The target was aspartate 1-decarboxylase, with the sequence: MLRKLLKSKLHRATLTGAELHYEGSLGVDEDLLKAAGLQPNEAVHVWNVNNGSRLQTYVVPAPAGSGAVCLYGSVARKGQAGDVVIIAAFGWMDEEEARVHRPQVVLLGEGNQVKAVR

The starting binder was an antibody Fv: VH: EVQLVQSGAEVKKPGASVKVSCKASGYSFTSSVFHWVRQAPGQGLEWIGYIVPIAGKITYRRKFQGRVTMTADTSTSTVYMELSSLRSEDTAVYYCARILPFNFFSWAMDYWGQGTLVTVSS VL: DVQVTQSPSSLSASVGDRVTITCRSSQSLLYYYGNTYLSWYLHKPGKAPQLLIYEVSKRASGVPDRFSGSGSGTDFTLTISSLQPEDFATYYCQQYLKGTLTFGQGTKVEIK

Structure prediction before any mutation:
């Protein structure tokens, strides 16, 4: 039996931009992707704390150290620069994987800096 | 339309600090990335660091870590660079430059301030 | 740290000449999706630097067609196909990789 579990999340990232005229995706500083164990093109949910919007997209890497968290394409209608978001990834795990799984939660602070990994 | 206007020239003694301002107009301040770059006499361009005001992200070149402080004031659309413990080698023209939001991934500085001469002499 | 080195440090040329400037990075600048964050600037005394080329080969707005960029990985070239009087300046390459940004040492293009 496969179970869908929270794999990882970036908690309280600040959007740095929303660009309607780009291909739809979520651009994320590569350092943040690595901290959350996210691969390029991995599917994510984005939950906007400021306006309540929820969306699904995929991540693409932005240059490491940029602090970038940017909505591209049609999803850019779901937020604006300065909004706080939660970025969550889920994965399908068999019963053995699920038994030992611990989701990786990355807490962000000012500058989209990693404050803690739990 | 896009303008970056910097504060005027400054003369400082060794050991002092200088704070250079850069006021942005023509575009949303909060959606920009601002760089600071200097050129000492007879030298090339030297990157100091950048600030992303909306996220509060700041990165300094390692050489300047501990002596430079960058800040932003969104109410006045102004970024600042303060360099402390000045030495004669810090005599330079200091530039601010910015990147528009759709260029976040290019990291190319397409809008520059006029420059601020900072002279450090005894 | 990634270093970028320009060649030559200076050159003399006449109006109408083809000018080539190279920039070499100590590490590959290739990023995801074929992106490469290598830019070229023009700088004249008493003026702010001006962006010419970004992402290796893309001309900035208002930059004449005589300016072109090429290269990949570690080796990059700025070419001025027919030098004009206003092109006598110092040229800088600039890279961004791993949270740092560096300029080359500059190439001064002088009138012969």
């Amino acid at each position: 039996m496969l179970r869908k579990l929270l794999k990882s999340k970036l908690h309280r990232a600040t959007l740095t931009g929303a660009e309607l005229h780009y291909e739809g995706s979520l651009g994320v500083d590569e350092d943040l992707l690595k901290a959350a164990g996210l691969q390029p093109n991995e599917a994510v949910h984005v939950w906007n704390v400021n306006n309540g919007s929820r969306l699904q997209t995929y991540v693409v890497p932005a240059p490491a150290g940029s602090g970038a968290v940017c909505l591209y394409g049609s999803v850019a209608r779901k937020g604006q620069a300065g909004d706080v978001v939660i970025i969550a990834a889920f994965g399908w795990m068999d019963e053995e994987e699920a038994r030992v799984h611990r989701p990786q939660v990355v807490l962000l602070g000012e500058g989209n800096q990693v404050k803690a990994v739990r | 339309e896009v303008q970056l206007v910097q504060s005027g020239a400054e003369v400082k003694k060794p050991g002092a600090s200088v704070k250079v301002s850069c006021k942005a107009s023509g575009y949303s301040f909060t959606s920009s990335v601002f760089h600071w770059v200097r050129q000492a006499p007879g030298q090339g361009l030297e990157w100091i660091g950048y600030i992303v005001p909306i996220a509060g992200k700041i990165t300094y070149r390692r050489k300047f870590q501990g002596r430079v402080t960058m800040t932003a004031d969104t109410s006045t659309s102004t970024v600042y660079m303060e360099l402390s413990s000045l030495r004669s080698e810090d005599t330079a023209v200091y530039y601010c430059a910015r990147i528009l939001p759709f260029n976040f991934f290019s990291w190319a500085m397409d809008y520059w301030g006029q420059g601020t001469l900072v002279t450090v002499s005894s | 740290d990634v270093q970028v080195t320009q060649s030559p440090s200076s050159l003399s040329a006449s109006v109408g000449d083809r000018v080539t400037i190279t920039c070499r990075s100590s590490q590959s600048l290739l990023y995801y999706y074929g992106n490469t964050y290598l830019s070229w600037y023009l700088h004249k005394p008493g003026k702010a630097p001006q962006l010419l080329i970004y992402e290796v080969s893309k001309r900035a707005s208002g930059v004449p067609d005589r300016f072109s960029g090429s290269g990949s990985g570690t080796d990059f070239t700025l070419t001025i196909s027919s030098l004009q009087p206003e092109d006598f300046a110092t040229y800088y390459c600039q890279q961004y990789l791993k949270g740092t940004l560096t300029f080359g040492q500059g190439t001064k293009v002088e009138i012969k």

Binder residues are marked HC (heavy chain) or LC (light chain), and unmarked residues belong to the target. Numbering is sequential along each chain. The site centered on the strand and loop running from V60 to S66, with T16, Y22, Y72 and G111 facing the HC, and helical E30 and loop residue P40 facing the LC. All structures and effects on binding described here were computed, not measured.

The first variant combined HC I54→T with LC Y31→S. The isoleucine had touched T16, A81 and G82, while the tyrosine had lain against E30 and P61 through P63, hydrogen-bonding to E30 and the A62 backbone. In a few words, predicted binding was far better, and this variant became the baseline, the design on which further swaps were made. Both new residues touched less, although the serine still bonded to E30. Elsewhere, HC V52 reached T16, and HC P101 met C70 and bonded to Y72. Smaller side chains may have let neighboring loops settle closer.

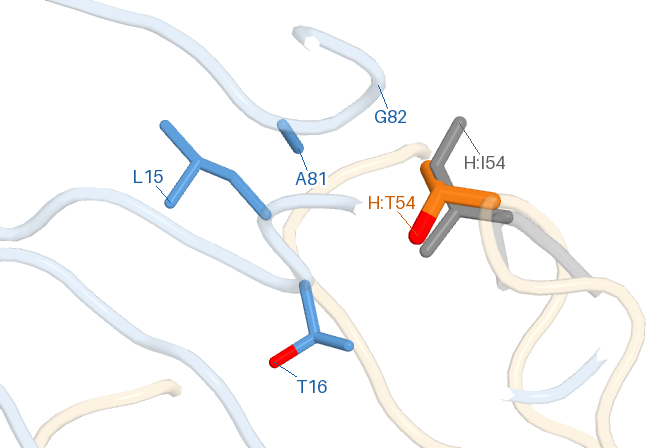
HC I54→T beside T16, A81 and G82, with the old side chain gray, the new one orange and target residues blue. Throughout, dashed lines are the polar contacts of just the one model drawn; the text counts only contacts that most of the models share.

Next came HC K57→L with LC Y96→F. The lysine had bonded to the G65 backbone and rested on S66, G67 and G111; the tyrosine had touched P63 and bonded to the backbone of A64 and S66. In the model, the pair appeared to leave the binder worse at binding, and it was set aside. Both replacements kept some packing, but neither side chain could form hydrogen bonds, a plausible cost beside exposed backbone.

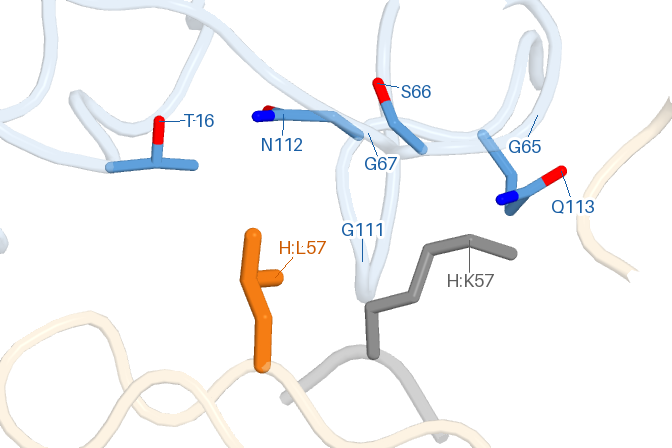
HC K57→L beside G65, S66, G67 and G111.

Another variant joined HC A55→T, HC P101→T and LC K98→L. The alanine had bonded to G111 backbone to backbone, the proline had touched E19, C70 and Y72, and the lysine had only grazed A64. The predicted verdict was unfavorable, so the baseline stood. HC T55 reached T14 but lost the G111 bond, HC T101 kept only its backbone bond to Y72, and LC L98 remained peripheral. The threonines may have disturbed the shape of their loops.

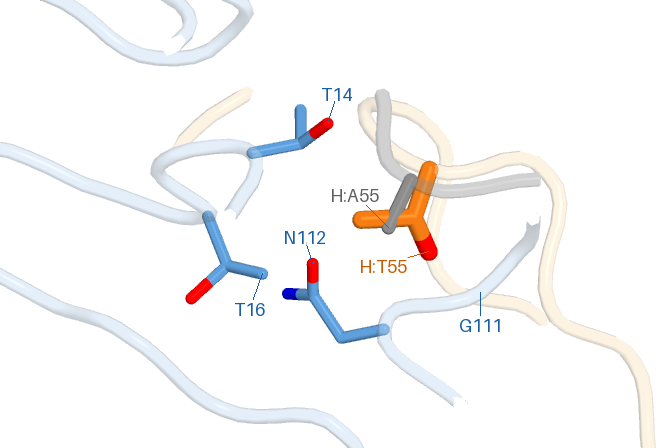
HC A55→T beside T14, T16 and G111.

HC T54→V, HC F104→Y and LC Y96→F were then tried together. The threonine had touched A81 and G82, the phenylalanine T16 and C70, and the tyrosine P63 and the backbone of A64 and S66. In a word, the prediction was better, and all three swaps entered the baseline. HC V54 lay against T16 and A81, and LC F96 against P63 and S66. HC Y104 kept the old ring's contacts and added a hydrogen bond to the T16 backbone. That bond was a plausible contributor, though no swap was isolated.

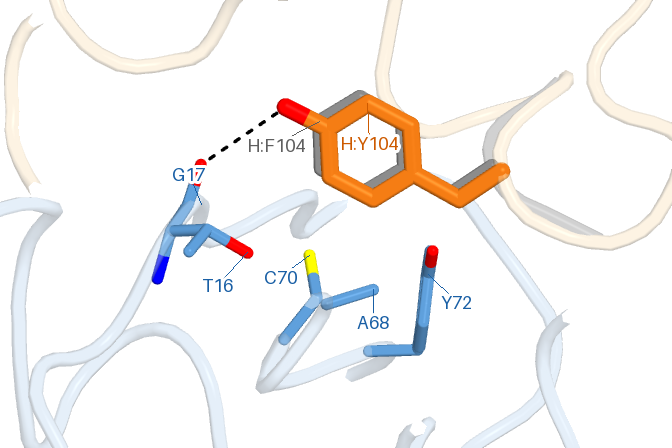
HC F104→Y beside T16, A68 and C70.

The single swap HC Y104→W replaced the tyrosine that bonded to T16 and touched C70. It appeared to leave the modelled binder far worse at binding, and tyrosine stayed. Tryptophan touched T16 and A68 but lost the hydrogen bond and C70, while HC V52 and HC P101 also lost packing. The larger ring probably fitted poorly and displaced its neighbors.

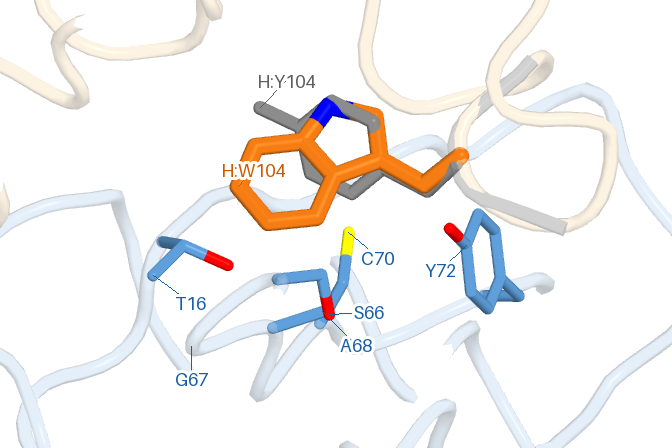
HC Y104→W beside T16, A68 and C70.

HC V52→P and HC G56→V changed a valine that rested on T16 and a glycine that brushed E110 and G111. The computed verdict was strongly unfavorable, and neither was kept. The proline made no lasting contact. The new valine reached T16 and G67, but the bonds from HC A55 to G111 and HC K57 to G65 disappeared. Adding proline and removing glycine both restrict a backbone, so the loop may have been forced out of shape.

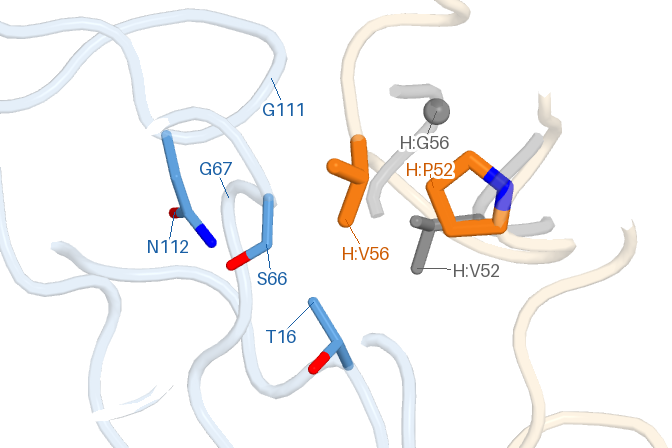
HC V52→P and HC G56→V near T16, G67 and G111, with the old binder overlaid on the new pose.

The next variant carried HC P101→L, HC Y104→R and LC Y33→F. The proline had engaged C70 and Y72, and HC Y104 had engaged T16 and C70. LC Y33 had sat among E30, L33, P40 and P61, bonding to the backbone of K34 and L38. Put briefly, predicted binding was far worse, and the baseline held. The leucine moved to T16 and A68, the arginine turned toward E23, V60 and Y72, and the phenylalanine packed without hydrogen bonds. Either the rearranged HC loop or the missing LC hydroxyl could have been responsible.

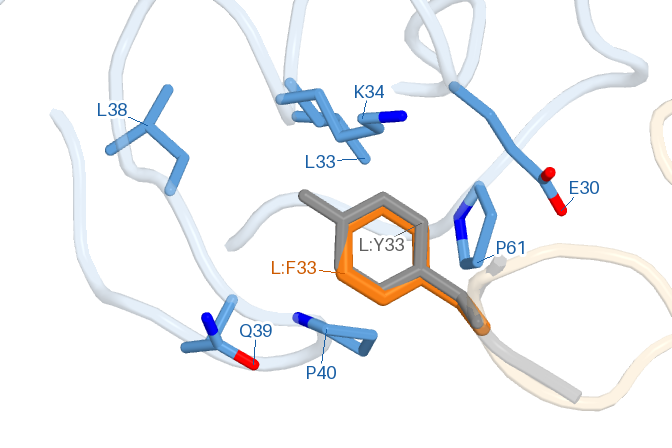
LC Y33→F beside E30, K34, L38 and P40.

HC W107→F shrank a ring that had touched S66. In the model, binding appeared no better or worse, and tryptophan was retained. Phenylalanine touched both P63 and S66, while HC V52 lost T16 and LC F96 lost S66. The gains and losses may have roughly cancelled.

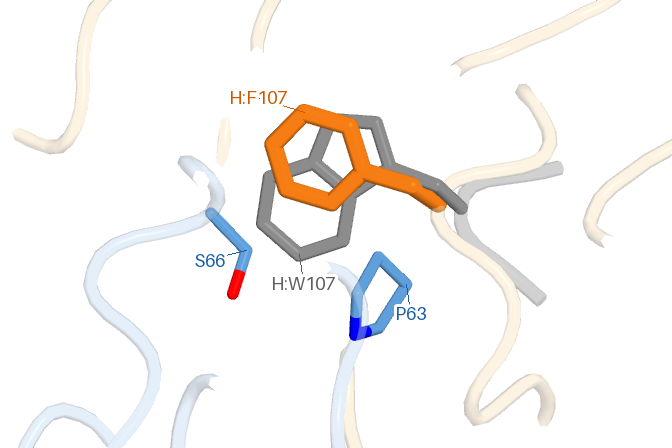
HC W107→F beside P63 and S66.

HC F105→L replaced a ring lying against Y22, G27, V60, P61 and Y72. The predicted verdict was favorable, and leucine joined the baseline. It kept Y22, V60 and Y72, gave up G27 and P61, and reached A62. This largely hydrophobic patch probably suited the shape of a smaller, branched side chain better than a flat ring.

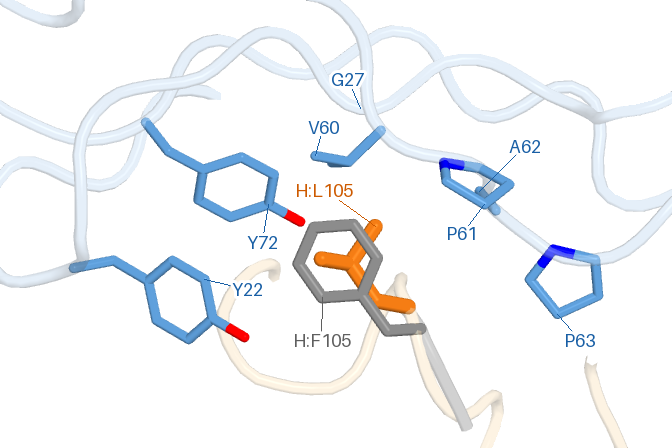
HC F105→L beside Y22, V60, A62 and Y72.

HC A55→Q was paired with LC Y32→I. Through their backbones, the alanine had bonded to G111 and the tyrosine to E30; the tyrosine had also touched K34. In a word, the computed result was worse, and both swaps were dropped. Isoleucine preserved those partners, whereas glutamine lost the G111 bond and formed one to the G67 backbone. As with threonine earlier, a larger residue at HC position 55 may have shifted the loop.

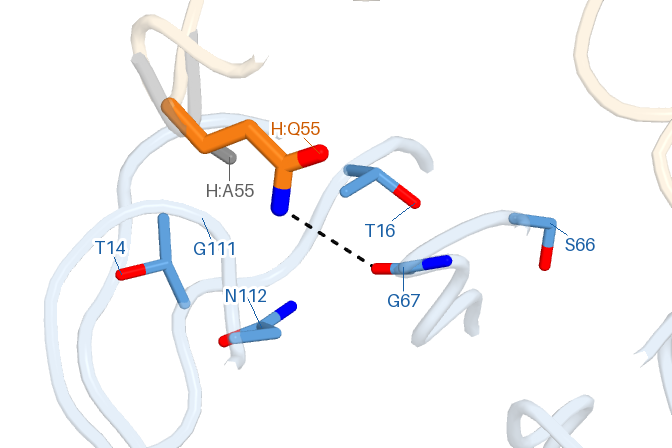
HC A55→Q beside G67 and G111.

LC Y33→K, LC Y37→K and LC G99→P followed. LC Y33 had packed between E30 and P40 and bonded to nearby backbone, LC Y37 had bonded to E30 and touched P63, and LC G99 had paired with the A64 backbone. The trio appeared to leave modelled binding far worse and was discarded. No reliable bound arrangement emerged, so contacts could not explain the result, although losing two rings and stiffening a loop were plausible causes.

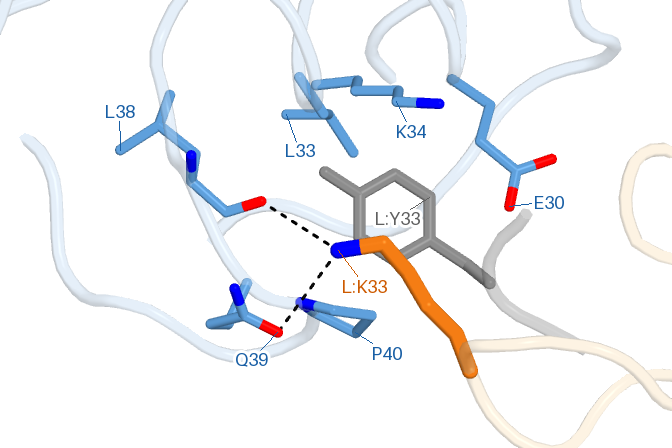
LC Y33→K with target residues E30, K34, L38 and P40.

HC Y104→W was tried again, now beside HC L105, where the tyrosine had touched T16, A68 and C70 and bonded to the T16 backbone. The predicted verdict was strongly unfavorable, and tyrosine remained. Tryptophan again lost the bond and C70, suggesting that a smaller neighbor did not relieve the mismatch.

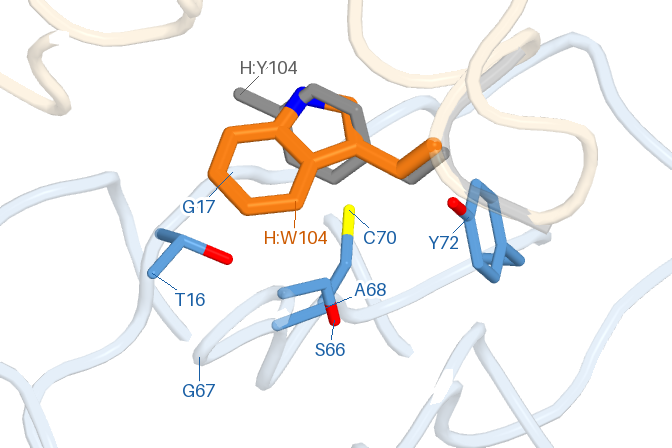
HC Y104→W near T16, G17, A68 and C70.

Another variant combined HC F102→P, HC W107→F and LC F96→Y. HC F102 had rested on Y22, and the other two on P63 and S66. Summed up in a word, the prediction was worse, leaving the baseline unchanged. The proline touched E19 and Y22, HC F107 kept both partners, and LC Y96 regained its bonds to the target backbone, but HC L105 lost Y22. Since HC W107→F had been neutral earlier, the other swaps were likelier causes, though the contacts did not distinguish between them.

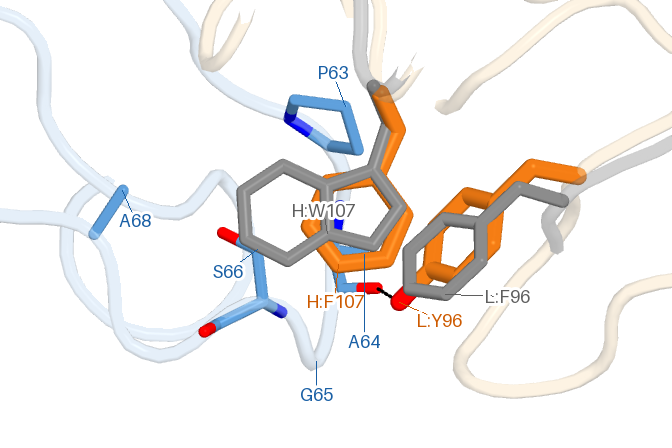
LC F96→Y and HC W107→F beside P63, A64 and S66.

HC K57→Q changed only the lysine that bonded to G65 and lay along S66, G67 and G111. In the model, the binder appeared worse at binding, so lysine stayed. Glutamine kept the G65 bond and the G111 contact but lost S66 and G67. The hydrogen bond alone was apparently insufficient, and lysine's reach or charge probably mattered too.

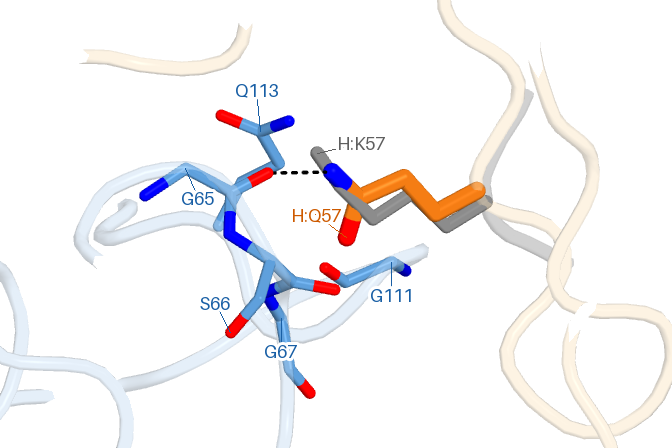
HC K57→Q beside G65, S66, G67 and G111.

HC K57→S, LC Y33→W and LC F96→I altered that same lysine, the tyrosine bonded to the backbone of L33, K34 and L38, and the ring against P63 and S66. The computed verdict was strongly unfavorable, and none was adopted. Serine touched only G111, tryptophan exchanged the backbone bonds for one to Q39, and isoleucine scarcely reached P63. LC Y32 and LC N35 also lost their bonds to E30, so the damage was probably spread across the interface.

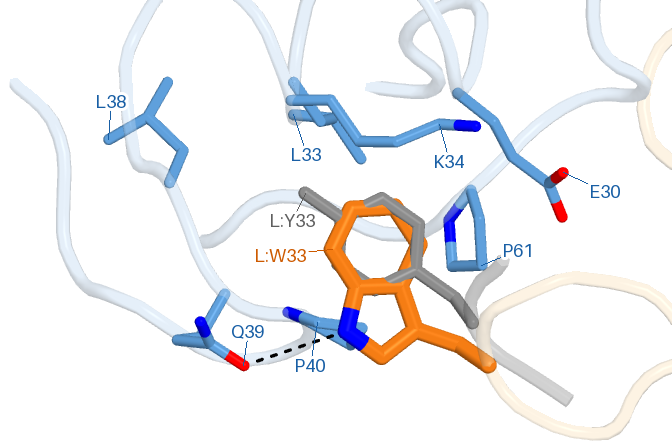
LC Y33→W beside L33, K34, Q39 and P40.

HC Y27→R replaced a tyrosine hydrogen-bonded to E19. In a word, the predicted effect was neutral, and tyrosine was kept. Arginine formed a salt bridge with E19, but the cost of stripping water from the charges may have offset their attraction.

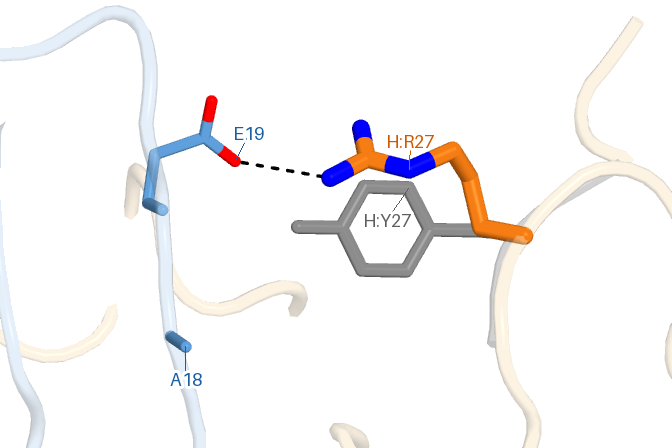
HC Y27→R beside A18 and E19.

The best design overall carried HC I54→V, HC F104→Y, HC F105→L, LC Y31→S and LC Y96→F. It had a confidently modelled interface and was predicted to bind far better than the start. Its sequence was: VH: EVQLVQSGAEVKKPGASVKVSCKASGYSFTSSVFHWVRQAPGQGLEWIGYIVPVAGKITYRRKFQGRVTMTADTSTSTVYMELSSLRSEDTAVYYCARILPFNYLSWAMDYWGQGTLVTVSS VL: DVQVTQSPSSLSASVGDRVTITCRSSQSLLSYYGNTYLSWYLHKPGKAPQLLIYEVSKRASGVPDRFSGSGSGTDFTLTISSLQPEDFATYYCQQFLKGTLTFGQGTKVEIK

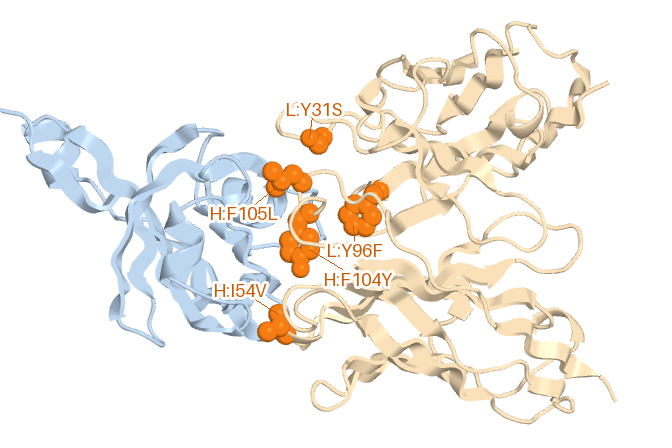
The final complex, with the target pale blue, the binder pale orange and side chains that differ from the start as orange spheres.

For this target, the predictions favored close packing combined with hydrogen bonds to exposed backbone. Single swaps gave the firmest evidence: tyrosine over tryptophan at HC 104, bonding to T16; leucine over phenylalanine at HC 105, against Y22, V60 and Y72; and lysine over glutamine at HC 57, along G65 to G67. Combined swaps more tentatively favored compact residues at HC 54, HC 55 and LC 31, tyrosine at LC 33, and an aromatic ring at LC 96 against P63. The favored design also kept LC hydrogen bonds around E30 and backbone bonds from HC A55, HC P101 and LC G99. HC 107 tolerated a smaller ring, and a salt bridge from HC 27 offered no clear gain. The predictions argued against enlarging HC 55, shortening HC 57 or replacing the tyrosines at HC 104 and LC 33, and against adding or removing loop prolines, although the proline swaps were never tested alone.